Client: The target is an SDR family NAD(P)-dependent oxidoreductase from Gammaproteobacteria.

Target sequence: VPLQDYERAAWDRVIAVNLTAVYAVSRIFVPGMKQRKSGRIINIASVAGVRGLADGSAYGASKAGVIGFSIGLSKELVADGISVN

Starting minibinder sequence: MSPEELAEEAARRLSEIYPGADFNPFVIEDKDGKLDAVVVLVHKEGELLYIYLVDPETLEVLKVYDLQ

A model of the two together, with the target as the first chain:
């Protein structure tokens, strides 16, 4: 979809499915990992479910955002023995 | 099955329940690298509806988080 035709709602959907989802999973499962001082969350990069949303600038932005989020969160959690990939 | 294959199969099974939804699978490993859980997010039209916690050995649903 060309940028000039890329509706805001479509952009928001890509961000929600690809980027916000990582935050949501982490928020639910990291507390338990901190109590156990161990754990690793691995994003499979949902091939079937998000493939239809893999086009264009929003996807590129979400991918870069996941990397940045994962680096930031990993730094926060390193003392707890937890990694985010 | 690989962790990726297990997560994709869990998502496939959910697609039979939620036609037209988007699925985003994750895996959680313990400290030894052993697969502890499979997690599948269920979105519809960009809205995250559910997070499914799935047993990686049986693929049975262990818990559903409703984020609405």
């Amino acid at each position: 979809v060309p940028l000039q035709d890329y509706e805001r709602a479509a952009w928001d959907r890509v961000i929600a499915v690809n980027l916000t989802a990582v935050y949501a999973v982490s928020r639910i499962f990291v507390p338990g990992m901190k109590q156990r001082k161990s754990g690793r969350i691995i994003n499979i990069a949902s091939v079937a479910g998000v493939r239809g949303l893999a086009d264009g600038s929003a996807y590129g932005a979400s991918k870069a955002g996941v990397i940045g989020f994962s680096i930031g969160l990993s730094k926060e959690l390193v003392a707890d023995g937890i990694s985010v990939n | 099955m690989s962790p990726e294959e297990l997560a994709e199969e869990a998502a496939r099974r959910l697609s039979e329940i939620y036609p037209g939804a988007d699925f985003n699978p994750f895996v959680i490993e313990d400290k030894d690298g052993k697969l502890d859980a499979v997690v599948v997010l269920v979105h519809k039209e960009g809205e995250l509806l559910y997070i499914y916690l799935v047993d990686p050995e049986t693929l049975e649903v262990l818990k559903v988080y409703d984020l609405q």

Consultant: Every structure and binding outcome here is a computer prediction, not a measurement.

Client: The first mutant is V27A, in the binder's first strand. What happens?

Consultant: The starting design has no reliable placement on the target, so Val27 has no contacts to describe. The predicted effect is neutral, and the starting design remains the incumbent, our best so far. The alanine version is just as unsettled, so this says little about the position.

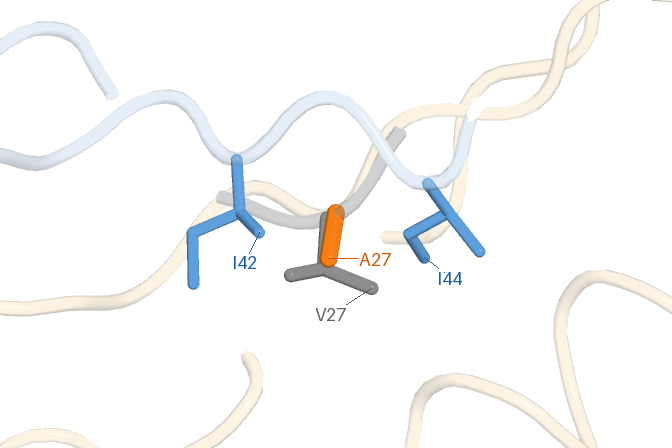
The V27A swap near target Ile42 and Ile44, with the old side chain in gray, the new one in orange and target residues in blue. Throughout, dashed lines are the polar contacts of just the one model drawn; a bond that most other predictions lack is treated as absent in the text.

Client: What about E4R, in the binder's first helix?

Consultant: Glu4 likewise has no defined partner. The predicted effect is positive, and this mutant becomes the incumbent. The binder now takes up a definite position, with Arg4 against target Ile44. Arginine's long hydrocarbon stem may cover that nonpolar side chain better than glutamate can, though the charge reversal could also matter.

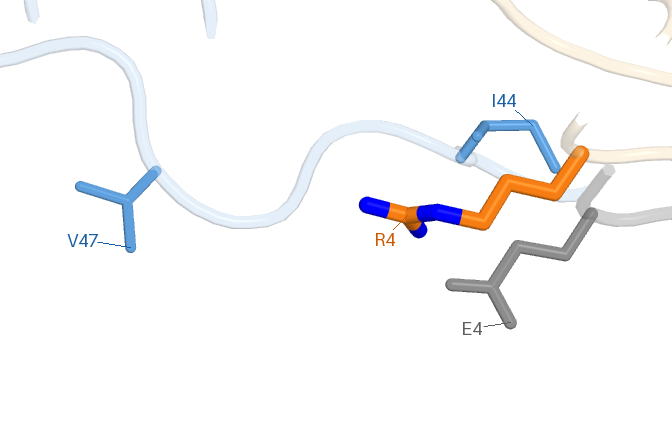
The E4R swap, with target Ile44 and Val47.

Client: With Arg4 kept, how does Y65H fare in the fourth strand?

Consultant: Binder Tyr65 rests on target Ile28 and Phe29. Replacing it has a negative predicted effect, so tyrosine stays. The mutant can no longer be placed with confidence, probably because the smaller, more polar histidine ring is a poorer cover for those hydrophobic residues.

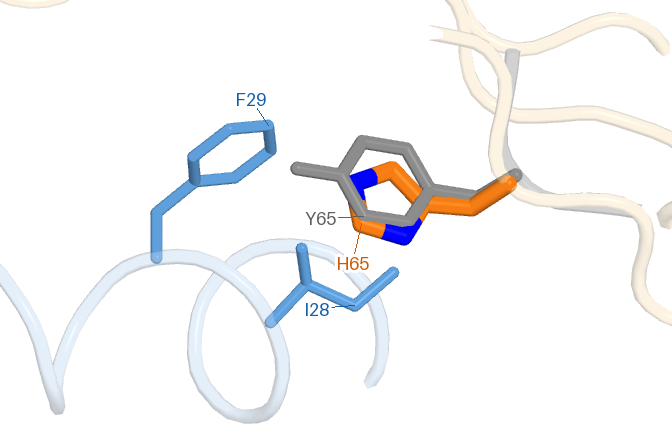
The Y65H swap, with target Ile28 and Phe29.

Client: And D36S, in the second strand?

Consultant: Binder Asp36 only grazes target Arg36. The prediction is essentially unchanged, and the incumbent stands. Ser36 has no lasting contact, while elsewhere binder His43 reaches target Ala16. Despite their opposite charges, the aspartate and arginine apparently gain little from so marginal an encounter.

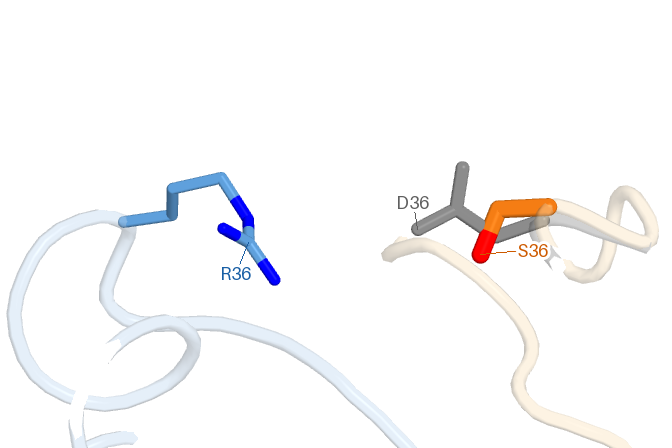
The D36S swap, with target Arg36.

Client: What does F26S do in the first strand?

Consultant: Binder Phe26 nestles among target Ala21, Val22 and Val25 on a helix and Ile41, Ile42 and Asn43 on a strand. The predicted effect is strongly negative. With serine, no dependable bound arrangement emerges. The ring likely anchors the binder between helix and strand, in a largely nonpolar space that a small hydroxyl side chain cannot fill.

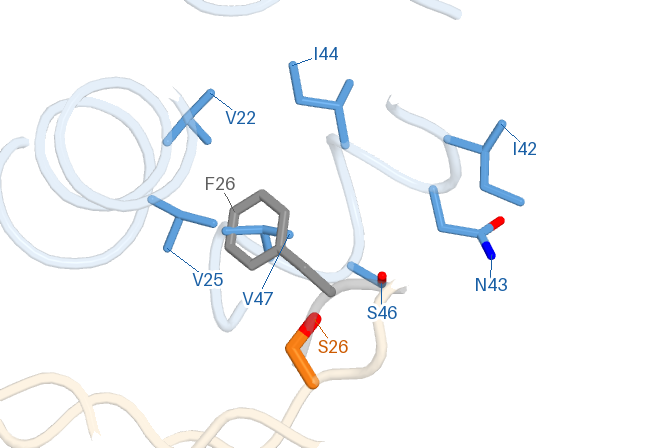
The F26S swap, with target residues including Val22, Val25, Ile42 and Asn43.

Client: Next is K31N, in the loop after that binder strand.

Consultant: Binder Lys31 leans on target Ser38. Here the predicted effect is positive, and Asn31 joins Arg4 in the incumbent. It still touches target Ser38, adds a hydrogen bond to it through its own backbone, and bonds to the backbones of target Gly39 and Gly81. Binder Ile51 loses contact with target Ile28, but a short amide fastening onto exposed loop backbone seems to outweigh that.

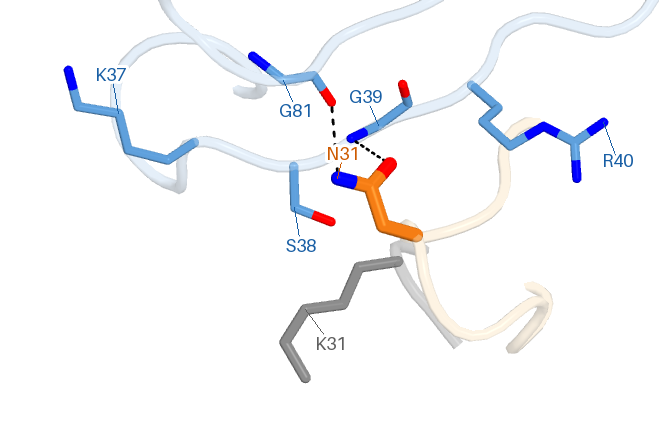
The K31N swap, with target Lys37, Ser38, Gly39, Arg40 and Gly81.

Client: What if that same position takes N31Q?

Consultant: Binder Asn31 has those hydrogen bonds to target Ser38, Gly39 and Gly81. The swap has a large negative predicted effect, and the binder loses its well-defined placement. Glutamine offers the same amide one carbon farther out, which suggests that this site depends on precise reach as well as chemistry.

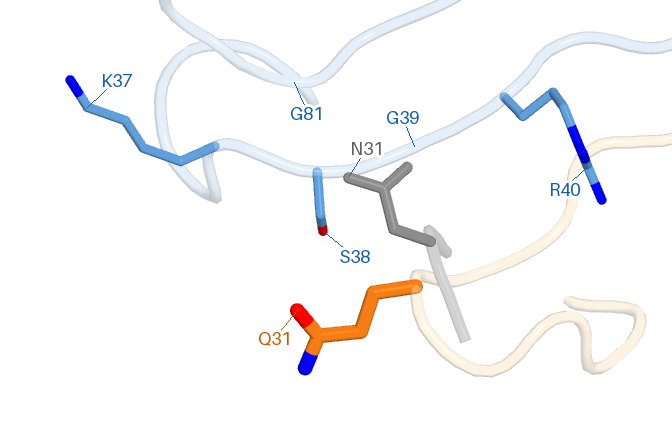
The N31Q swap, with target Lys37 through Arg40 and Gly81.

Client: How about I51E, in the third strand?

Consultant: In the incumbent, Ile51 sits against target Ala24. The predicted effect is sharply negative, leaving no trustworthy model of the complex. Glutamate would bring a charge onto a nonpolar helix face, where it probably has to shed water without finding a compensating partner.

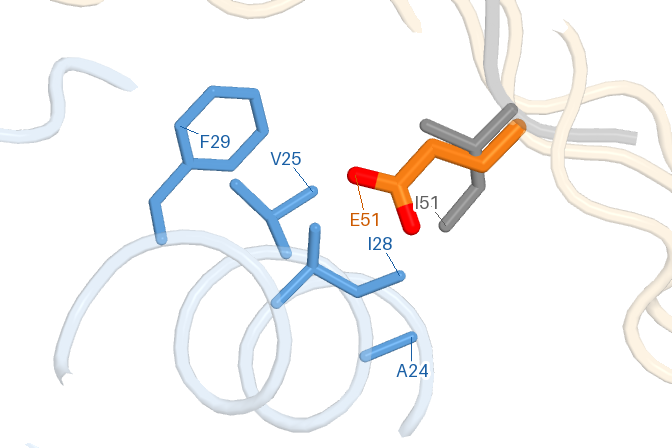
The I51E swap, with target Ala24, Val25, Ile28 and Phe29.

Client: Back in the first strand, what comes of V27P?

Consultant: Binder Val27 now pairs backbone to backbone with target Ile42, and touches both Ile42 and Ile44. Proline's predicted effect is strongly negative. The mutant finds no convincing position. Proline lacks a backbone amide hydrogen and fits poorly within strands, so it likely disrupts the pairing between the two proteins.

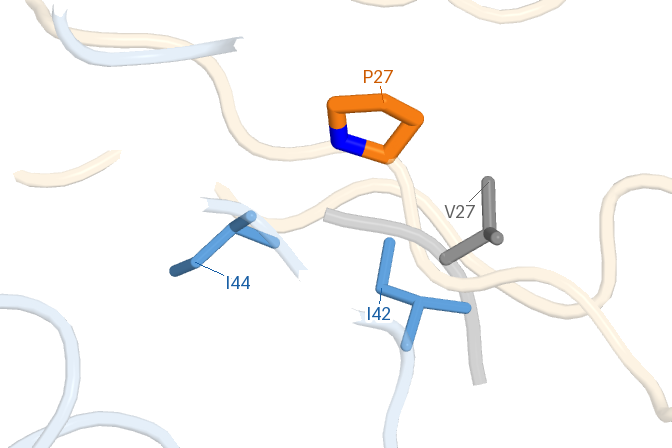
The V27P swap, with target Ile42 and Ile44.

Client: And H43F, in the second strand?

Consultant: Binder His43 touches target Val17. The predicted effect comes out positive, so Phe43 is carried forward. It lies across target Ala16, Val17 and Ala21, and binder Asn24 also gains contact with that Ala21. A fully nonpolar ring presumably suits these small hydrophobic side chains better than histidine does.

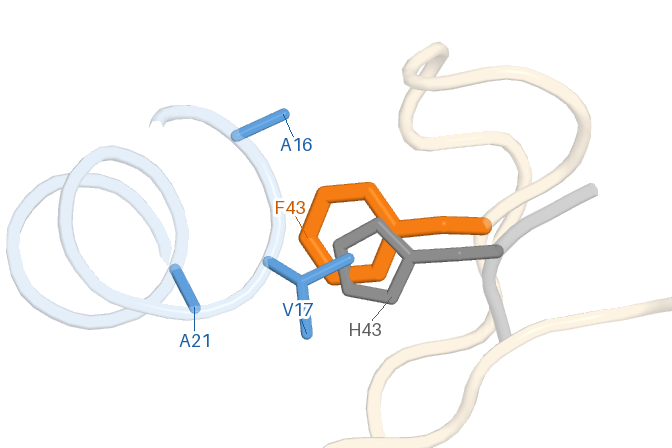
The H43F swap, with target Ala16, Val17 and Ala21.

Client: What does I51L do in the third strand?

Consultant: At this stage binder Ile51 contacts target Ala24 and Ile28. This swap has a positive predicted effect and enters the incumbent. Leu51 meets target Val25, Ile28 and Phe29. Elsewhere, the binder's own Ile28 gains target Ile41, while binder Tyr65 gives up target Phe29. Leucine is the same size as isoleucine but branches farther from the backbone, so a better shape match is the likely reason.

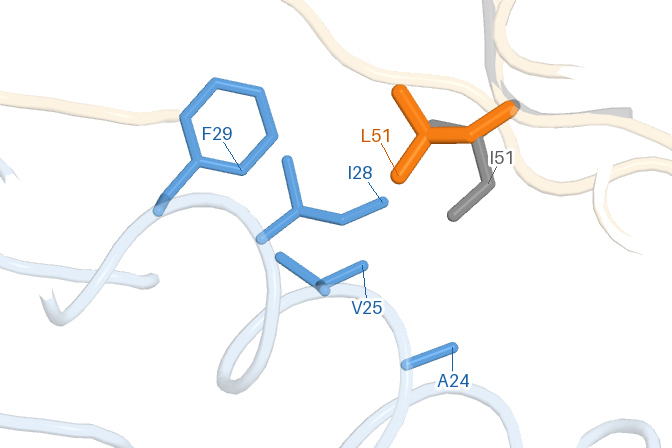
The I51L swap, with target Ala24, Val25, Ile28 and Phe29.

Client: How does P25I compare, in the first strand?

Consultant: Binder Pro25 lies against target Ile44, and their backbones share a hydrogen bond. The predicted effect is neutral, so proline is retained. Ile25 makes backbone hydrogen bonds with target Asn43, Ile44 and Ala45. Binder Phe23 pairs with and touches target Val47, and binder Asn24 bonds to target Asn43, but binder Leu51 loses target Ile28. That loss might offset the longer pairing, though the contacts do not settle it.

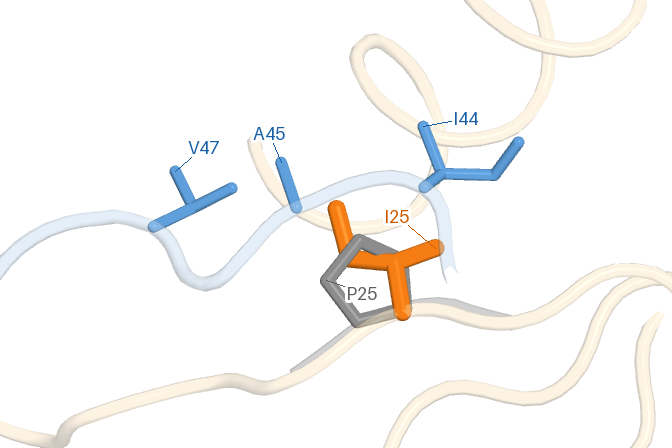
The P25I swap, with target Ile44, Ala45 and Val47.

Client: What about V27D, two residues along?

Consultant: Binder Val27 holds its backbone bond to target Ile42 and rests on target Ile44. The predicted effect is heavily negative, with no reliable docked structure. Aspartate keeps the amide hydrogen, but it is a poor strand former and would put charge beside isoleucines. Either could undermine the pairing.

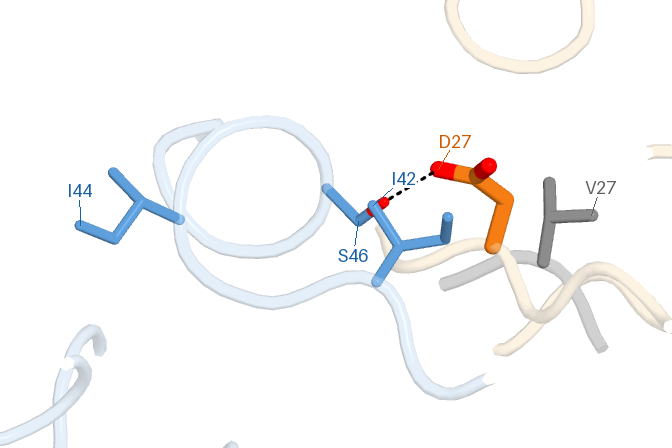
The V27D swap, with target Ile42, Ile44 and Ser46.

Client: And I17V, in the first helix?

Consultant: Binder Ile17 makes no persistent contact with the target. The predicted effect is negligible, and the incumbent is unchanged. Valine makes none either, so trimming a carbon away from the interface appears to matter little.

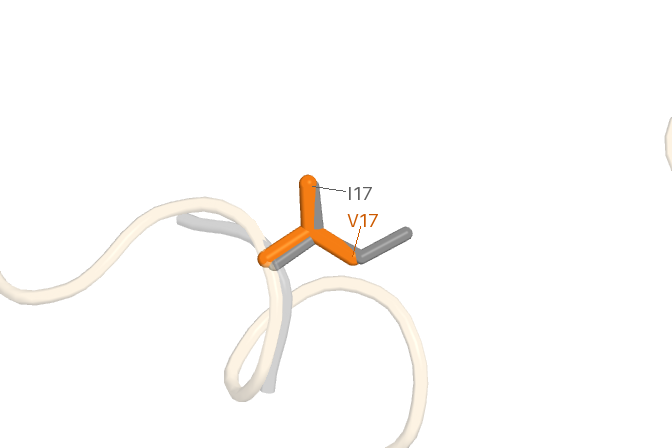
The I17V swap, with no target residue near enough to be drawn.

Client: What happens with D22S, in the first strand?

Consultant: Binder Asp22 forms a salt bridge with target Arg13 and touches target Val17. The effect is predicted to be negative. Ser22 holds on to neither. Binder Asn24 also loses target Ala21, binder Leu67 loses target Ile28, and binder Asn31 drops a backbone bond to target Arg40. The charge pair may steady one end of the strand and so help seat the rest.

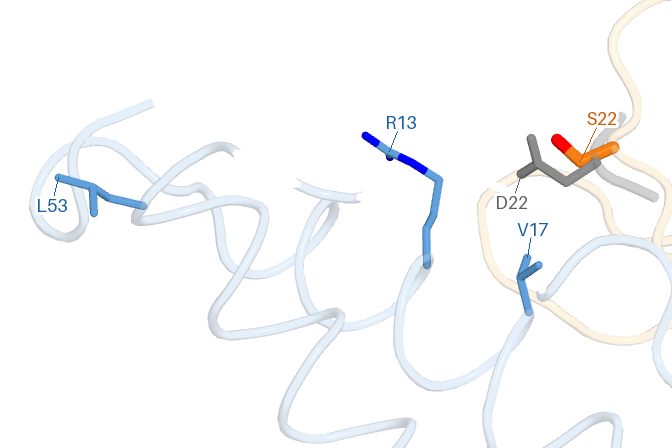
The D22S swap, with target Arg13, Val17 and Leu53.

Client: How does V27W fare in that strand?

Consultant: Binder Val27 still pairs with target Ile42 and touches target Ile44. Tryptophan gives a negative predicted effect. It keeps the backbone bond and contacts both isoleucines, and binder Asn24 gains a hydrogen bond to target Asn43, but binder Ile28 comes off target Ile41. The bulky ring may shift the strand enough to spoil neighboring packing.

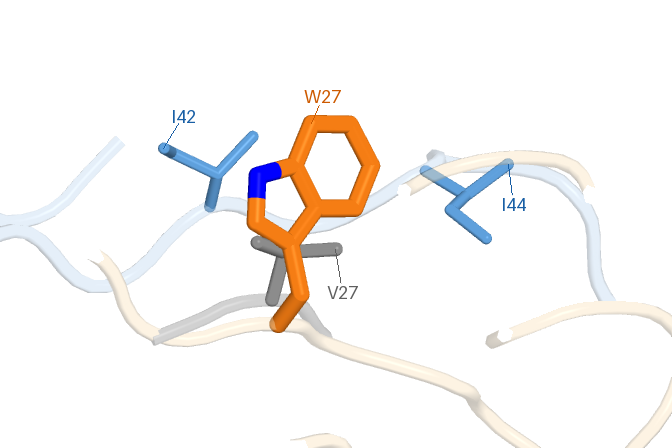
The V27W swap, with target Ile42 and Ile44.

Client: What about F43Y, in the second strand?

Consultant: Binder Phe43 covers target Ala16, Val17 and Ala21. The predicted effect of the added hydroxyl is negative. Tyr43 hydrogen bonds to the backbone of target Ala16 and still touches Ala16 and Val17, but loses Ala21. Binder Asp22, Asn24 and Leu67 lose their packing against target Val17, Ala21 and Ile28, respectively. Accommodating the hydroxyl seems to cost more in fit than its bond returns.

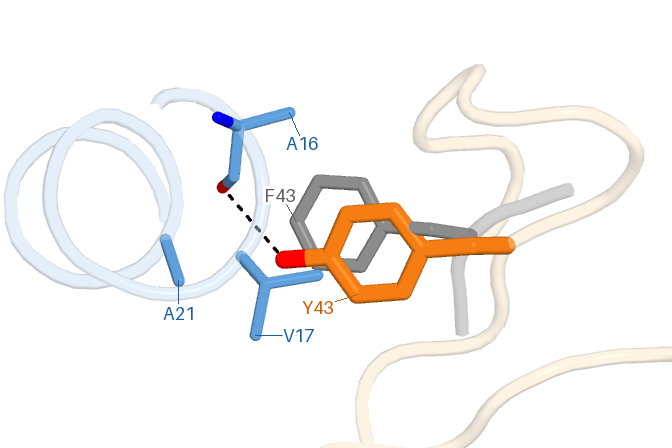
The F43Y swap, with target Ala16, Val17 and Ala21.

Client: And L53K, in the third strand?

Consultant: Binder Leu53 lies against target Phe29. The predicted effect is neutral, and leucine stays. Lys53 keeps that contact, although binder Asn31 loses its backbone bond to target Arg40. Lysine's hydrocarbon stem can probably stand in for leucine while its charged tip remains in water.

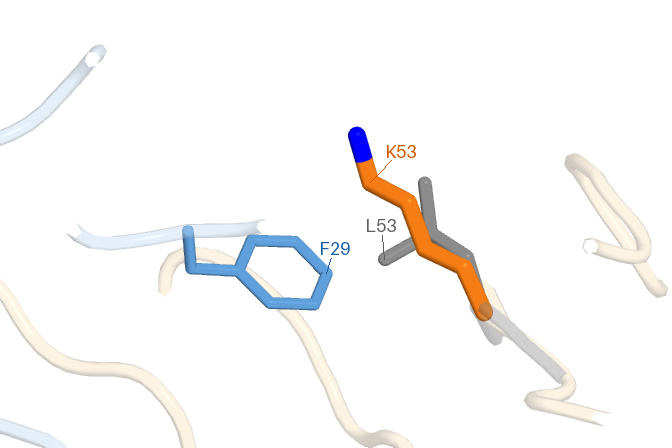
The L53K swap, with target Phe29.

Client: What does F26M do in the first strand?

Consultant: Binder Phe26 contacts target Ala21, Val22, Val25, Ile41, Ile42 and Asn43. The predicted effect is negative, so the incumbent holds. Met26 keeps the helix contacts and target Asn43 but loses Ile41 and Ile42. Binder Ile28 also leaves target Ile41, and binder Leu51 leaves target Ile28. Being hydrophobic, methionine plausibly does part of the job that serine could not, yet lacks the ring's breadth to span helix and strand.

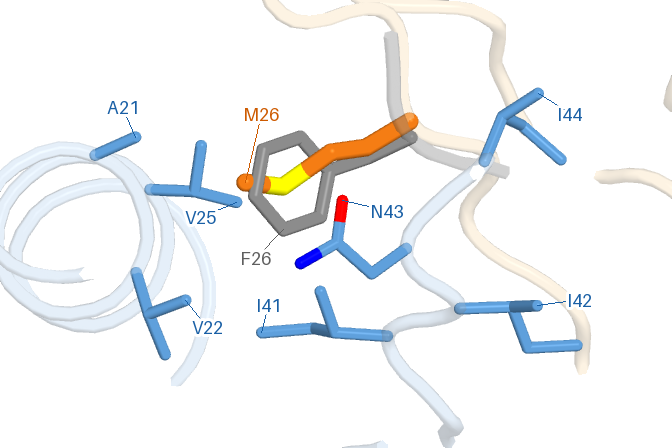
The F26M swap, with target Ala21, Val22, Val25 and Ile41 through Ile44.

Client: Which design is best overall?

Consultant: It is E4R/K31N/H43F/I51L, whose predicted binding is far better than that of the starting design and whose interface is modelled with confidence.

Final sequence: MSPRELAEEAARRLSEIYPGADFNPFVIEDNDGKLDAVVVLVFKEGELLYLYLVDPETLEVLKVYDLQ

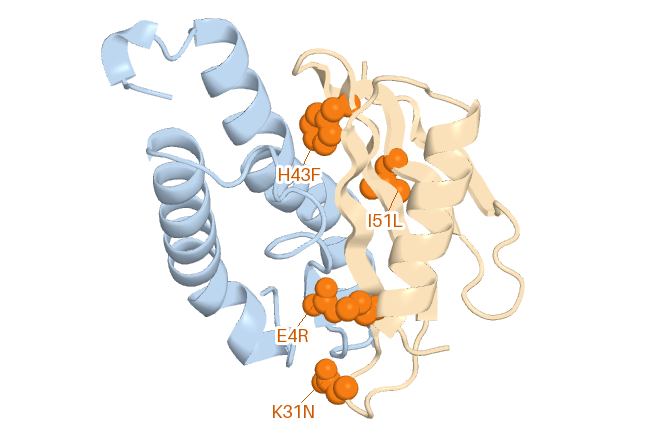
The whole final complex, with the target in pale blue, the binder in pale orange and the side chains changed by E4R/K31N/H43F/I51L as orange spheres.

Client: So what does this target want from a binder?

Consultant: The predictions favor a strand that pairs with the target's own. Binder Pro25, Val27 and Glu29 bond backbone to backbone with target Ile44, Ile42 and Arg40, respectively. Binder position 27 suits a compact nonpolar residue such as valine, while position 26 calls for a broad hydrophobic ring lodged between the target's helix and strand.

They also favor a well-fitted nonpolar surface over that helix: binder Phe43 on target Ala16, Val17 and Ala21, binder Leu51 on target Val25, Ile28 and Phe29, and binder Tyr65 on target Ile28. Around this core sit specific polar contacts. Binder Asp22 pairs with target Arg13, binder Asn31 reaches the backbones of target Gly39 and Gly81, and binder Arg4 both touches target Ile44 and bonds to its backbone. Binder positions 17, 25, 36 and 53 each tolerate the one swap tried, without gain.

For predicted binding, the swaps most worth avoiding put proline or aspartate at binder position 27, serine at 26, glutamate at 51 or the longer amide at 31. Smaller penalties come with tryptophan at 27, methionine at 26, tyrosine at 43, histidine at 65 and serine at 22. An extra hydrogen bond is no guarantee of improvement here, particularly when hydrophobic packing is lost along with it.